# Editing a minibinder against an archaeal alanyl-tRNA editing protein

The target is an alanyl-tRNA editing protein from a Euryarchaeota archaeon.

Target sequence: MPGDDAVHGIIDWDRRYAHMRYHTSQHLMSGVVWSIYGARTVGNQLYADRARVDFQPVSFTPADLKRIEDECNRAVAEALPVRITEEDRVKIENETGDRSLVDLIPKHIMRLRAVRAGDRDYCPCGGTHLKNTSEIGRVHITERRNKGKETDRIVYELATP

Starting binder: MQILRRRGKNGNILTVIADDEKPTIDAKLAGATAEEIKAEVNDAVREGELDLKPSQYKLSRAN

All structures and binding effects here are computed, and only experiments could confirm them.

## The binder's pairing strands

Q: What does A30E/S60E do to the starting design?

A: The pair is expected to make little difference, so the start remains the incumbent, the best design so far. Binder loop residue 30 only grazes the target, at Asp5 before and Gly3 after. Binder strand residue 60 hydrogen-bonds to target His8 backbone to backbone, which glutamate does as readily as serine.

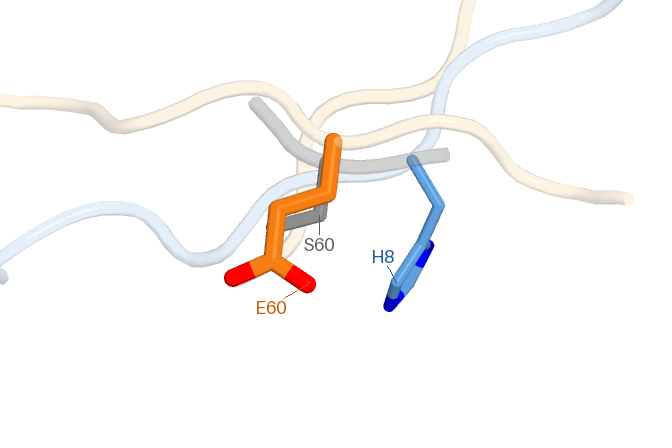
S60E beside target His8, with the old side chain in gray, the new one in orange and target residues in blue. Each close-up shows one of several predicted models, with close polar atoms joined by dashes; only those that persist from model to model count as bonds in the text.

Q: How does A27F fare?

A: It is expected to hurt badly and is dropped. Binder Ala27 sits in a strand and pairs its backbone with target Val7. With phenylalanine, the binder has no reliable predicted placement. The ring may be too bulky for this spot.

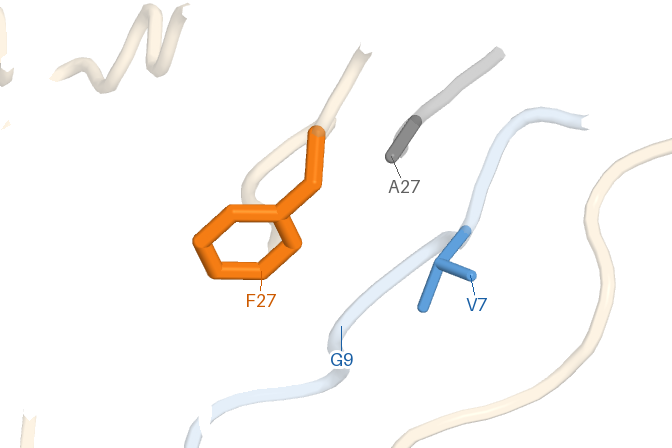
A27F with target Val7 and Gly9.

Q: What about S60E alone?

A: No real change is expected, and the incumbent stays. The backbone bond to target His8 survives, and the added negative charge finds no partner on the target.

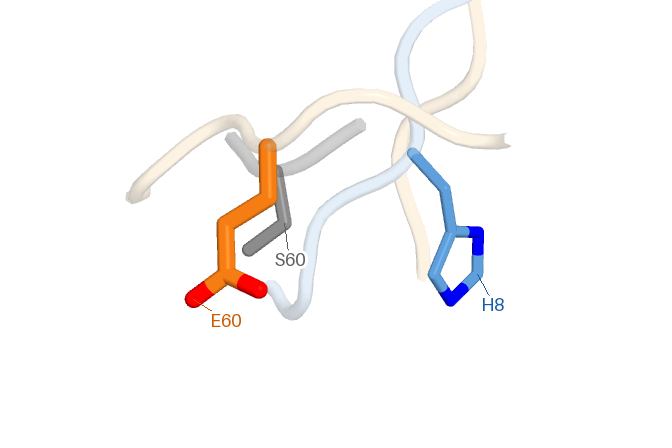
S60E with target His8.

## The loop facing target Arg16

Q: What follows from Q56E?

A: This edit is expected to help, and it is carried forward. Binder Gln56, in a loop, pairs its backbone with target Asp12 and hydrogen-bonds to Arg16 and His19 on a target helix. Glutamate keeps the Asp12 and His19 bonds, packs against His19 as well as Arg16, and forms a salt bridge with Arg16. The likely benefit is a complementary charge in a side chain of nearly the same shape.

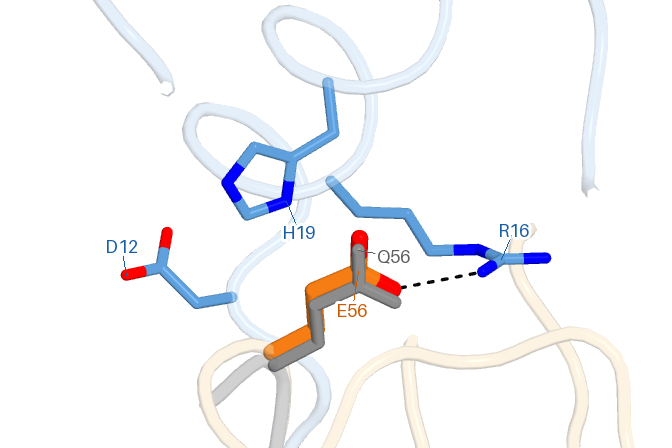
Q56E with target Asp12, Arg16 and His19.

Q: And L52E/L59Q?

A: Together they are expected to hurt severely, so the incumbent holds. Binder Leu52, in the loop, rests against target Arg16, and Leu59, in the following strand, against target Val7. With both made polar, no dependable bound arrangement is predicted. Lost hydrophobic packing, at the interface or within the binder, is a plausible cause, but the round cannot separate the edits.

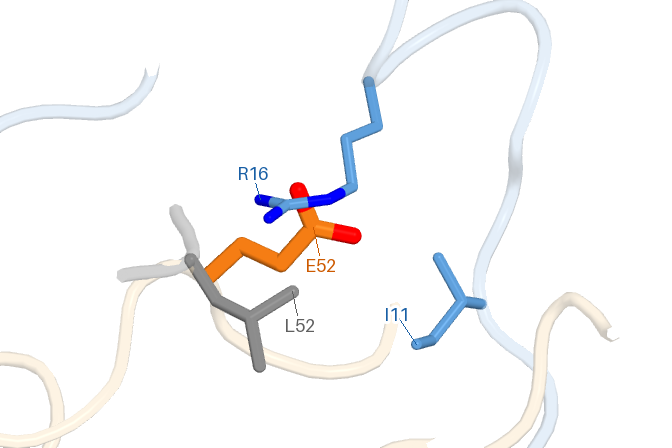
L52E with target Ile11 and Arg16, the variant overlaid on the earlier design's pose.

## Along the target's N-terminal strand

Q: Where does I37V/S60D lead?

A: Its expected effect is neutral, and neither edit is kept. In the binder's helix, Ile37 touches target Asp5, Ala6 and Val7, while the shorter valine misses Ala6. Asp60 keeps the backbone pairing with target His8. Binder Lys28 gains a salt bridge to target Asp5 as binder Gly31 and Ala32 lose their bonds to it, so gains and losses may cancel.

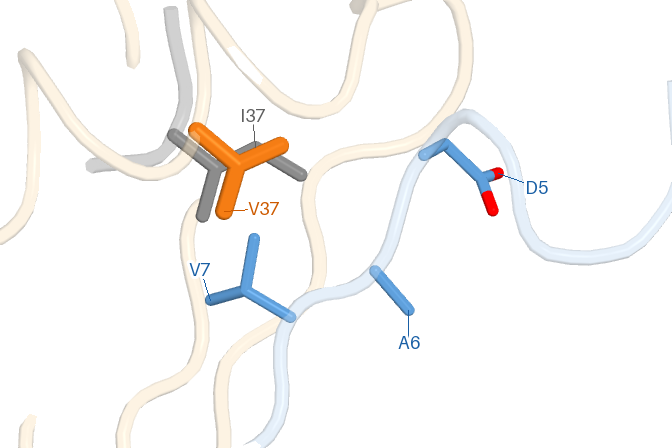
I37V with target Asp5, Ala6 and Val7.

Q: What is the effect of A18L?

A: It is expected neither to help nor to hurt, and Ala18 stays. At this binder strand position, leucine packs against target Ile11, which alanine hardly reaches. However, binder Tyr57 loses its own contact with Ile11, so one hydrophobic contact may simply replace another.

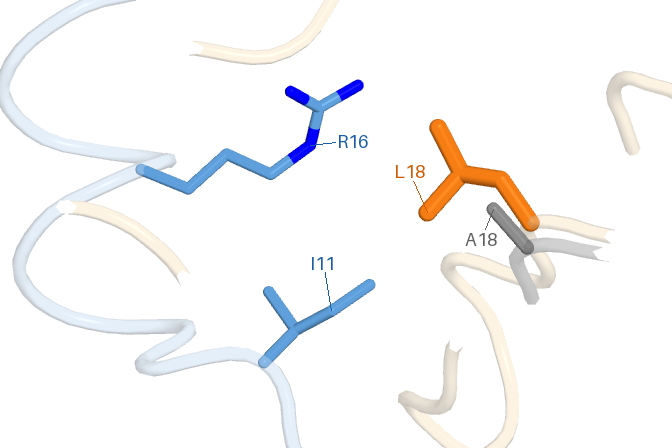
A18L with target Ile11 and Arg16.

Q: How does P23R/A62V compare with the incumbent?

A: The combination is expected to help, and both edits join Q56E in the new incumbent. Binder strand residue 23 keeps its backbone bond to target Ile11 and its packing on Trp13, though arginine gives up proline's packing on Ile11. Near the binder's C-terminus, Val62 loses alanine's backbone bond to target Ala6 but extends its packing from Ala6 and Val7 to His8. Fuller coverage of the strand may contribute, although neither edit can be credited alone.

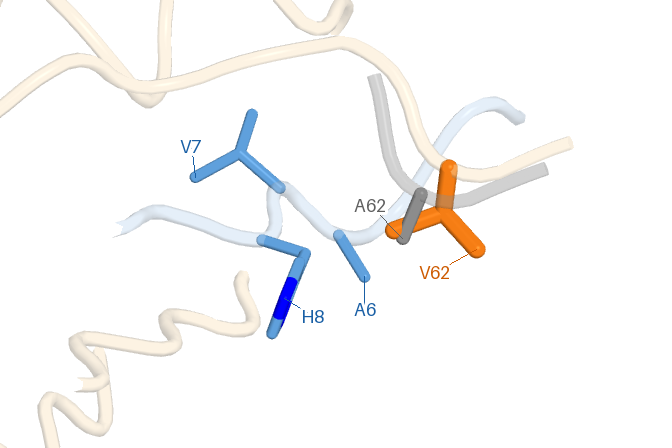
A62V with target Ala6, Val7 and His8.

Q: What does S60E do in this background?

A: The predicted result is level, so serine remains. Binder residue 60 again holds target His8 through its backbone, which probably explains the tolerance for different side chains.

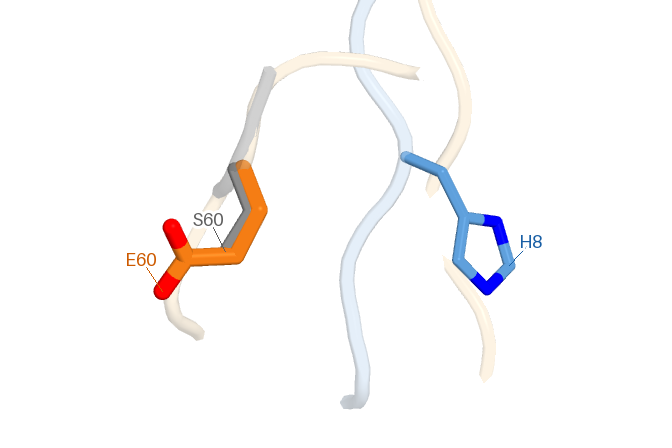
S60E next to target His8.

## The binder's loops and helix

Q: What comes of T33H/E56W?

A: These edits are expected to hurt and are discarded. Binder loop residue 33 only brushes the target's N-terminal end in either form. Trp56 packs on target Arg15, Arg16 and His19, but lacks glutamate's salt bridge to Arg16 and hydrogen bond to His19. Those losses are the likelier cause, though this round does not isolate them.

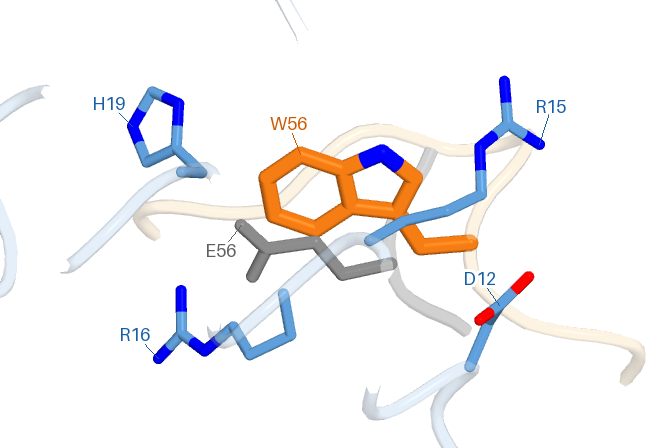
E56W with target Asp12, Arg15, Arg16 and His19.

Q: How does E56Y/S60T turn out?

A: The pair is expected to hurt a great deal, leaving the incumbent in place. Binder Thr60 keeps the pairing with target His8 and adds a hydrogen bond to its backbone. Tyr56, like tryptophan, lies against target Arg15, Arg16 and His19 without glutamate's side-chain bonds. Since position 60 has tolerated other edits, suspicion falls on the tyrosine.

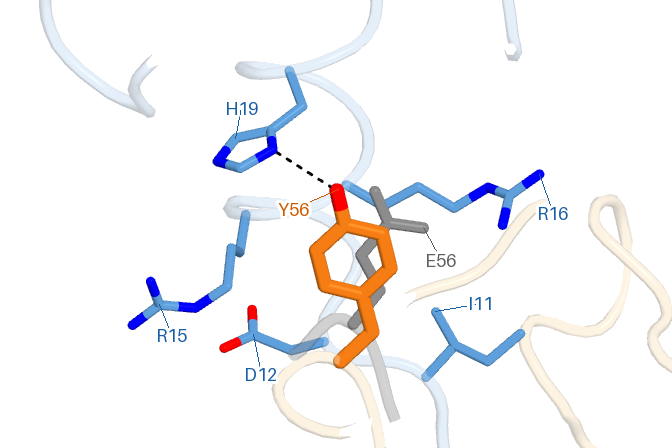
E56Y with target Ile11, Asp12, Arg15, Arg16 and His19.

Q: What happens with K28V/I37L?

A: The change is expected to hurt, and it is not kept. Binder strand residue Lys28 hardly meets target Asp5 and Ala6, whereas valine packs on Ala6. In the binder's helix, Leu37 retains target Ala6 and Val7 but loses Asp5. Removing a positive charge near that aspartate, or changing the branching at 37, could matter, but these small contact shifts do not settle it.

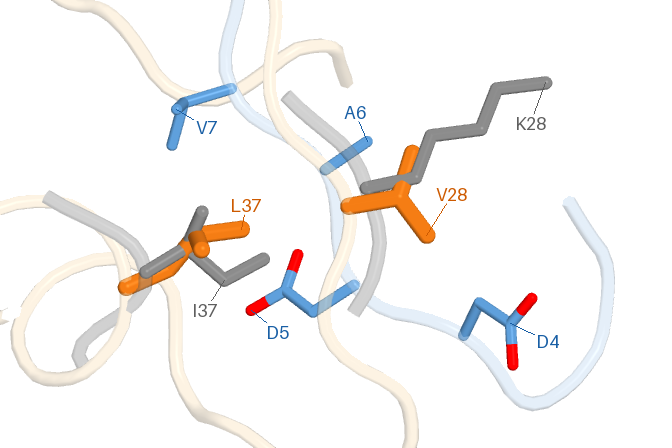
K28V and I37L with target Asp4, Asp5, Ala6 and Val7.

Q: And E56L by itself?

A: Leucine is expected to hurt sharply, so Glu56 stays. The backbone bond to target Asp12 remains and leucine packs on target Arg15 and Arg16, but the salt bridge and all contact with His19 disappear. Binder Lys53 also leaves His19. This single edit supports the inference that the site favors polar bonding, ideally from a carboxylate, over hydrophobic bulk.

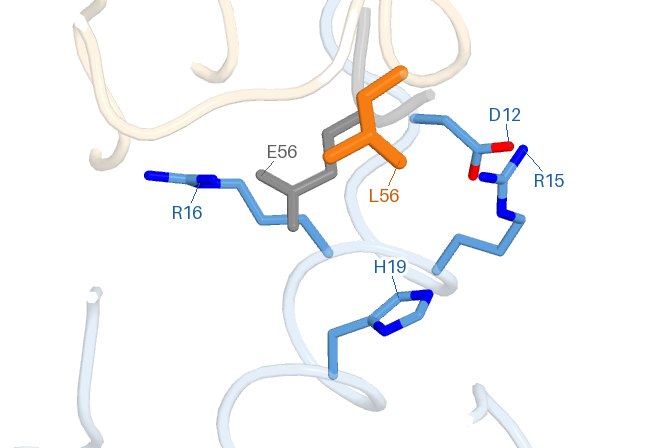
E56L with target Asp12, Arg15, Arg16 and His19.

Q: What does D51K do?

A: It is expected to help, and it becomes part of the incumbent. Binder loop residue Asp51 forms a salt bridge with target Arg113, makes backbone-mediated hydrogen bonds with target Arg16 and Thr128, and touches Gly127. Lysine keeps only the Arg16 bond, and it puts a positive charge near Arg113. In exchange, it packs on target Gly126 and hydrogen-bonds to that residue's backbone. This new hold may outweigh the repulsion, though the contacts alone would not suggest a gain.

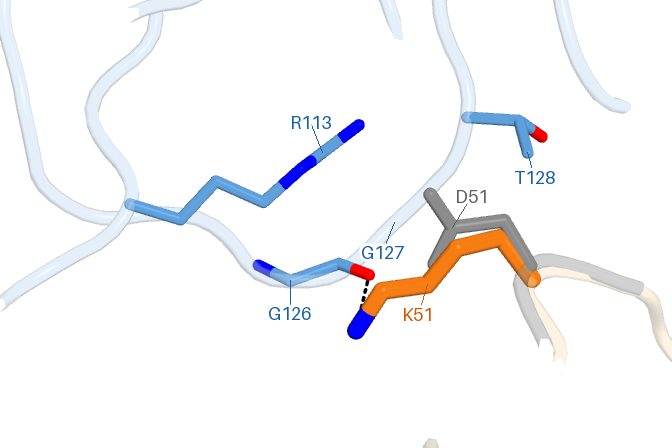
D51K with target Arg113, Gly126, Gly127 and Thr128.

## Around target Asp5 to Val7

Q: What is the outcome of A27K?

A: It is expected to hurt greatly and is set aside. Binder Lys27 packs on target Val7 but loses alanine's backbone bond to it. The adjoining binder loop shifts too: Leu29 and Gly31 release target Asp5, while Gly31 and Ala32 bond to target Gly3. Taken with the phenylalanine result, this suggests that a large side chain at 27 disrupts the strand pairing.

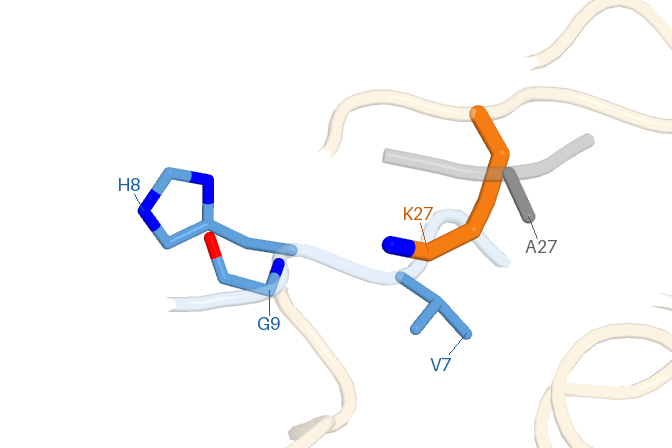
A27K with target Val7, His8 and Gly9.

Q: How does V62L do?

A: Predicted binding is essentially unchanged, and valine is retained. Binder Val62 touches target Ala6 and Val7 in the incumbent, while leucine touches only Ala6. This end of the binder seems to accept either shape.

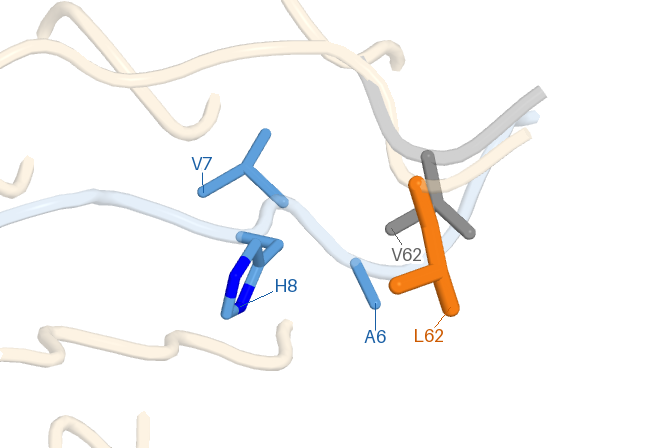
V62L with target Ala6, Val7 and His8.

Q: What about A30V?

A: No appreciable effect is expected, so the incumbent stands. As alanine or valine, binder loop residue 30 only skims target Asp5, and the added bulk makes no new contact.

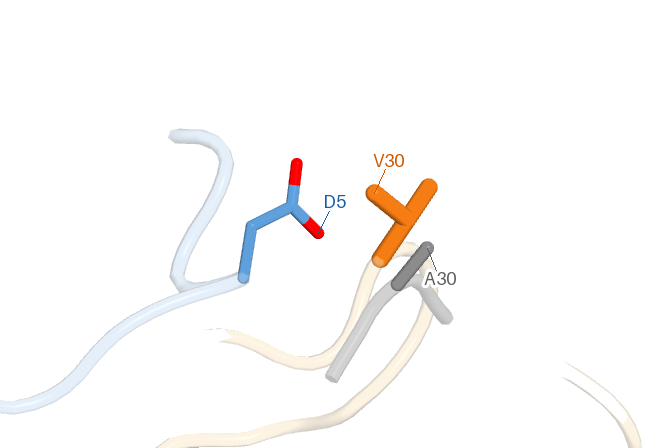
A30V with target Asp5.

## The assembled interface

The best design overall carries P23R/D51K/Q56E/A62V. It is predicted to bind far better than the start, with a confidently modelled interface.

Final binder: MQILRRRGKNGNILTVIADDEKRTIDAKLAGATAEEIKAEVNDAVREGELKLKPSEYKLSRVN

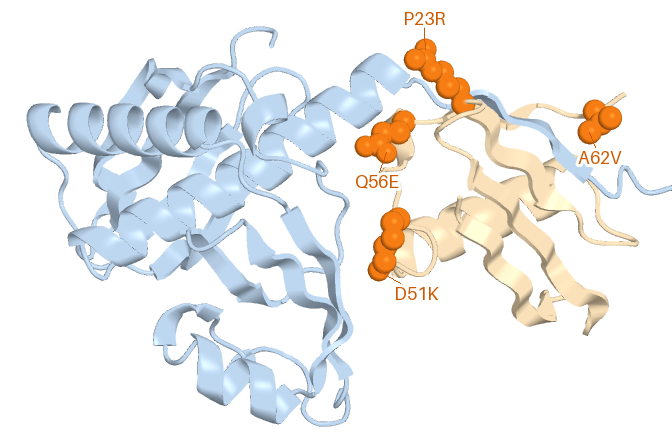
The whole final complex, with the target in pale blue, the binder in pale orange and side chains that differ from the start as orange spheres.

The predictions favor a binder that pairs its backbone along both sides of the target's stretch from Asp5 to Asp12, using binder residues 23 to 29 on one side and 56 to 60 on the other. Position 27 does best small, as alanine. Binder Ile25, Ile37, Leu52 and Leu59 supply hydrophobic packing, and making the two leucines polar together is strongly disfavored, as are phenylalanine and lysine at 27. K28V/I37L is also best avoided.

At the target's helix, the predictions favor glutamate at binder position 56, bonding to Arg16 and His19, over glutamine and especially over leucine or the aromatics tried. Binder Asp20 also forms a salt bridge with target Arg16. Acid is not favored everywhere, however: position 51 prefers lysine, which reaches the backbone of target Gly126. Arg23 and Val62 are favored as a pair, with leucine also tolerated at 62, while the edits tried at binder positions 18, 30 and 60 offer no predicted gain.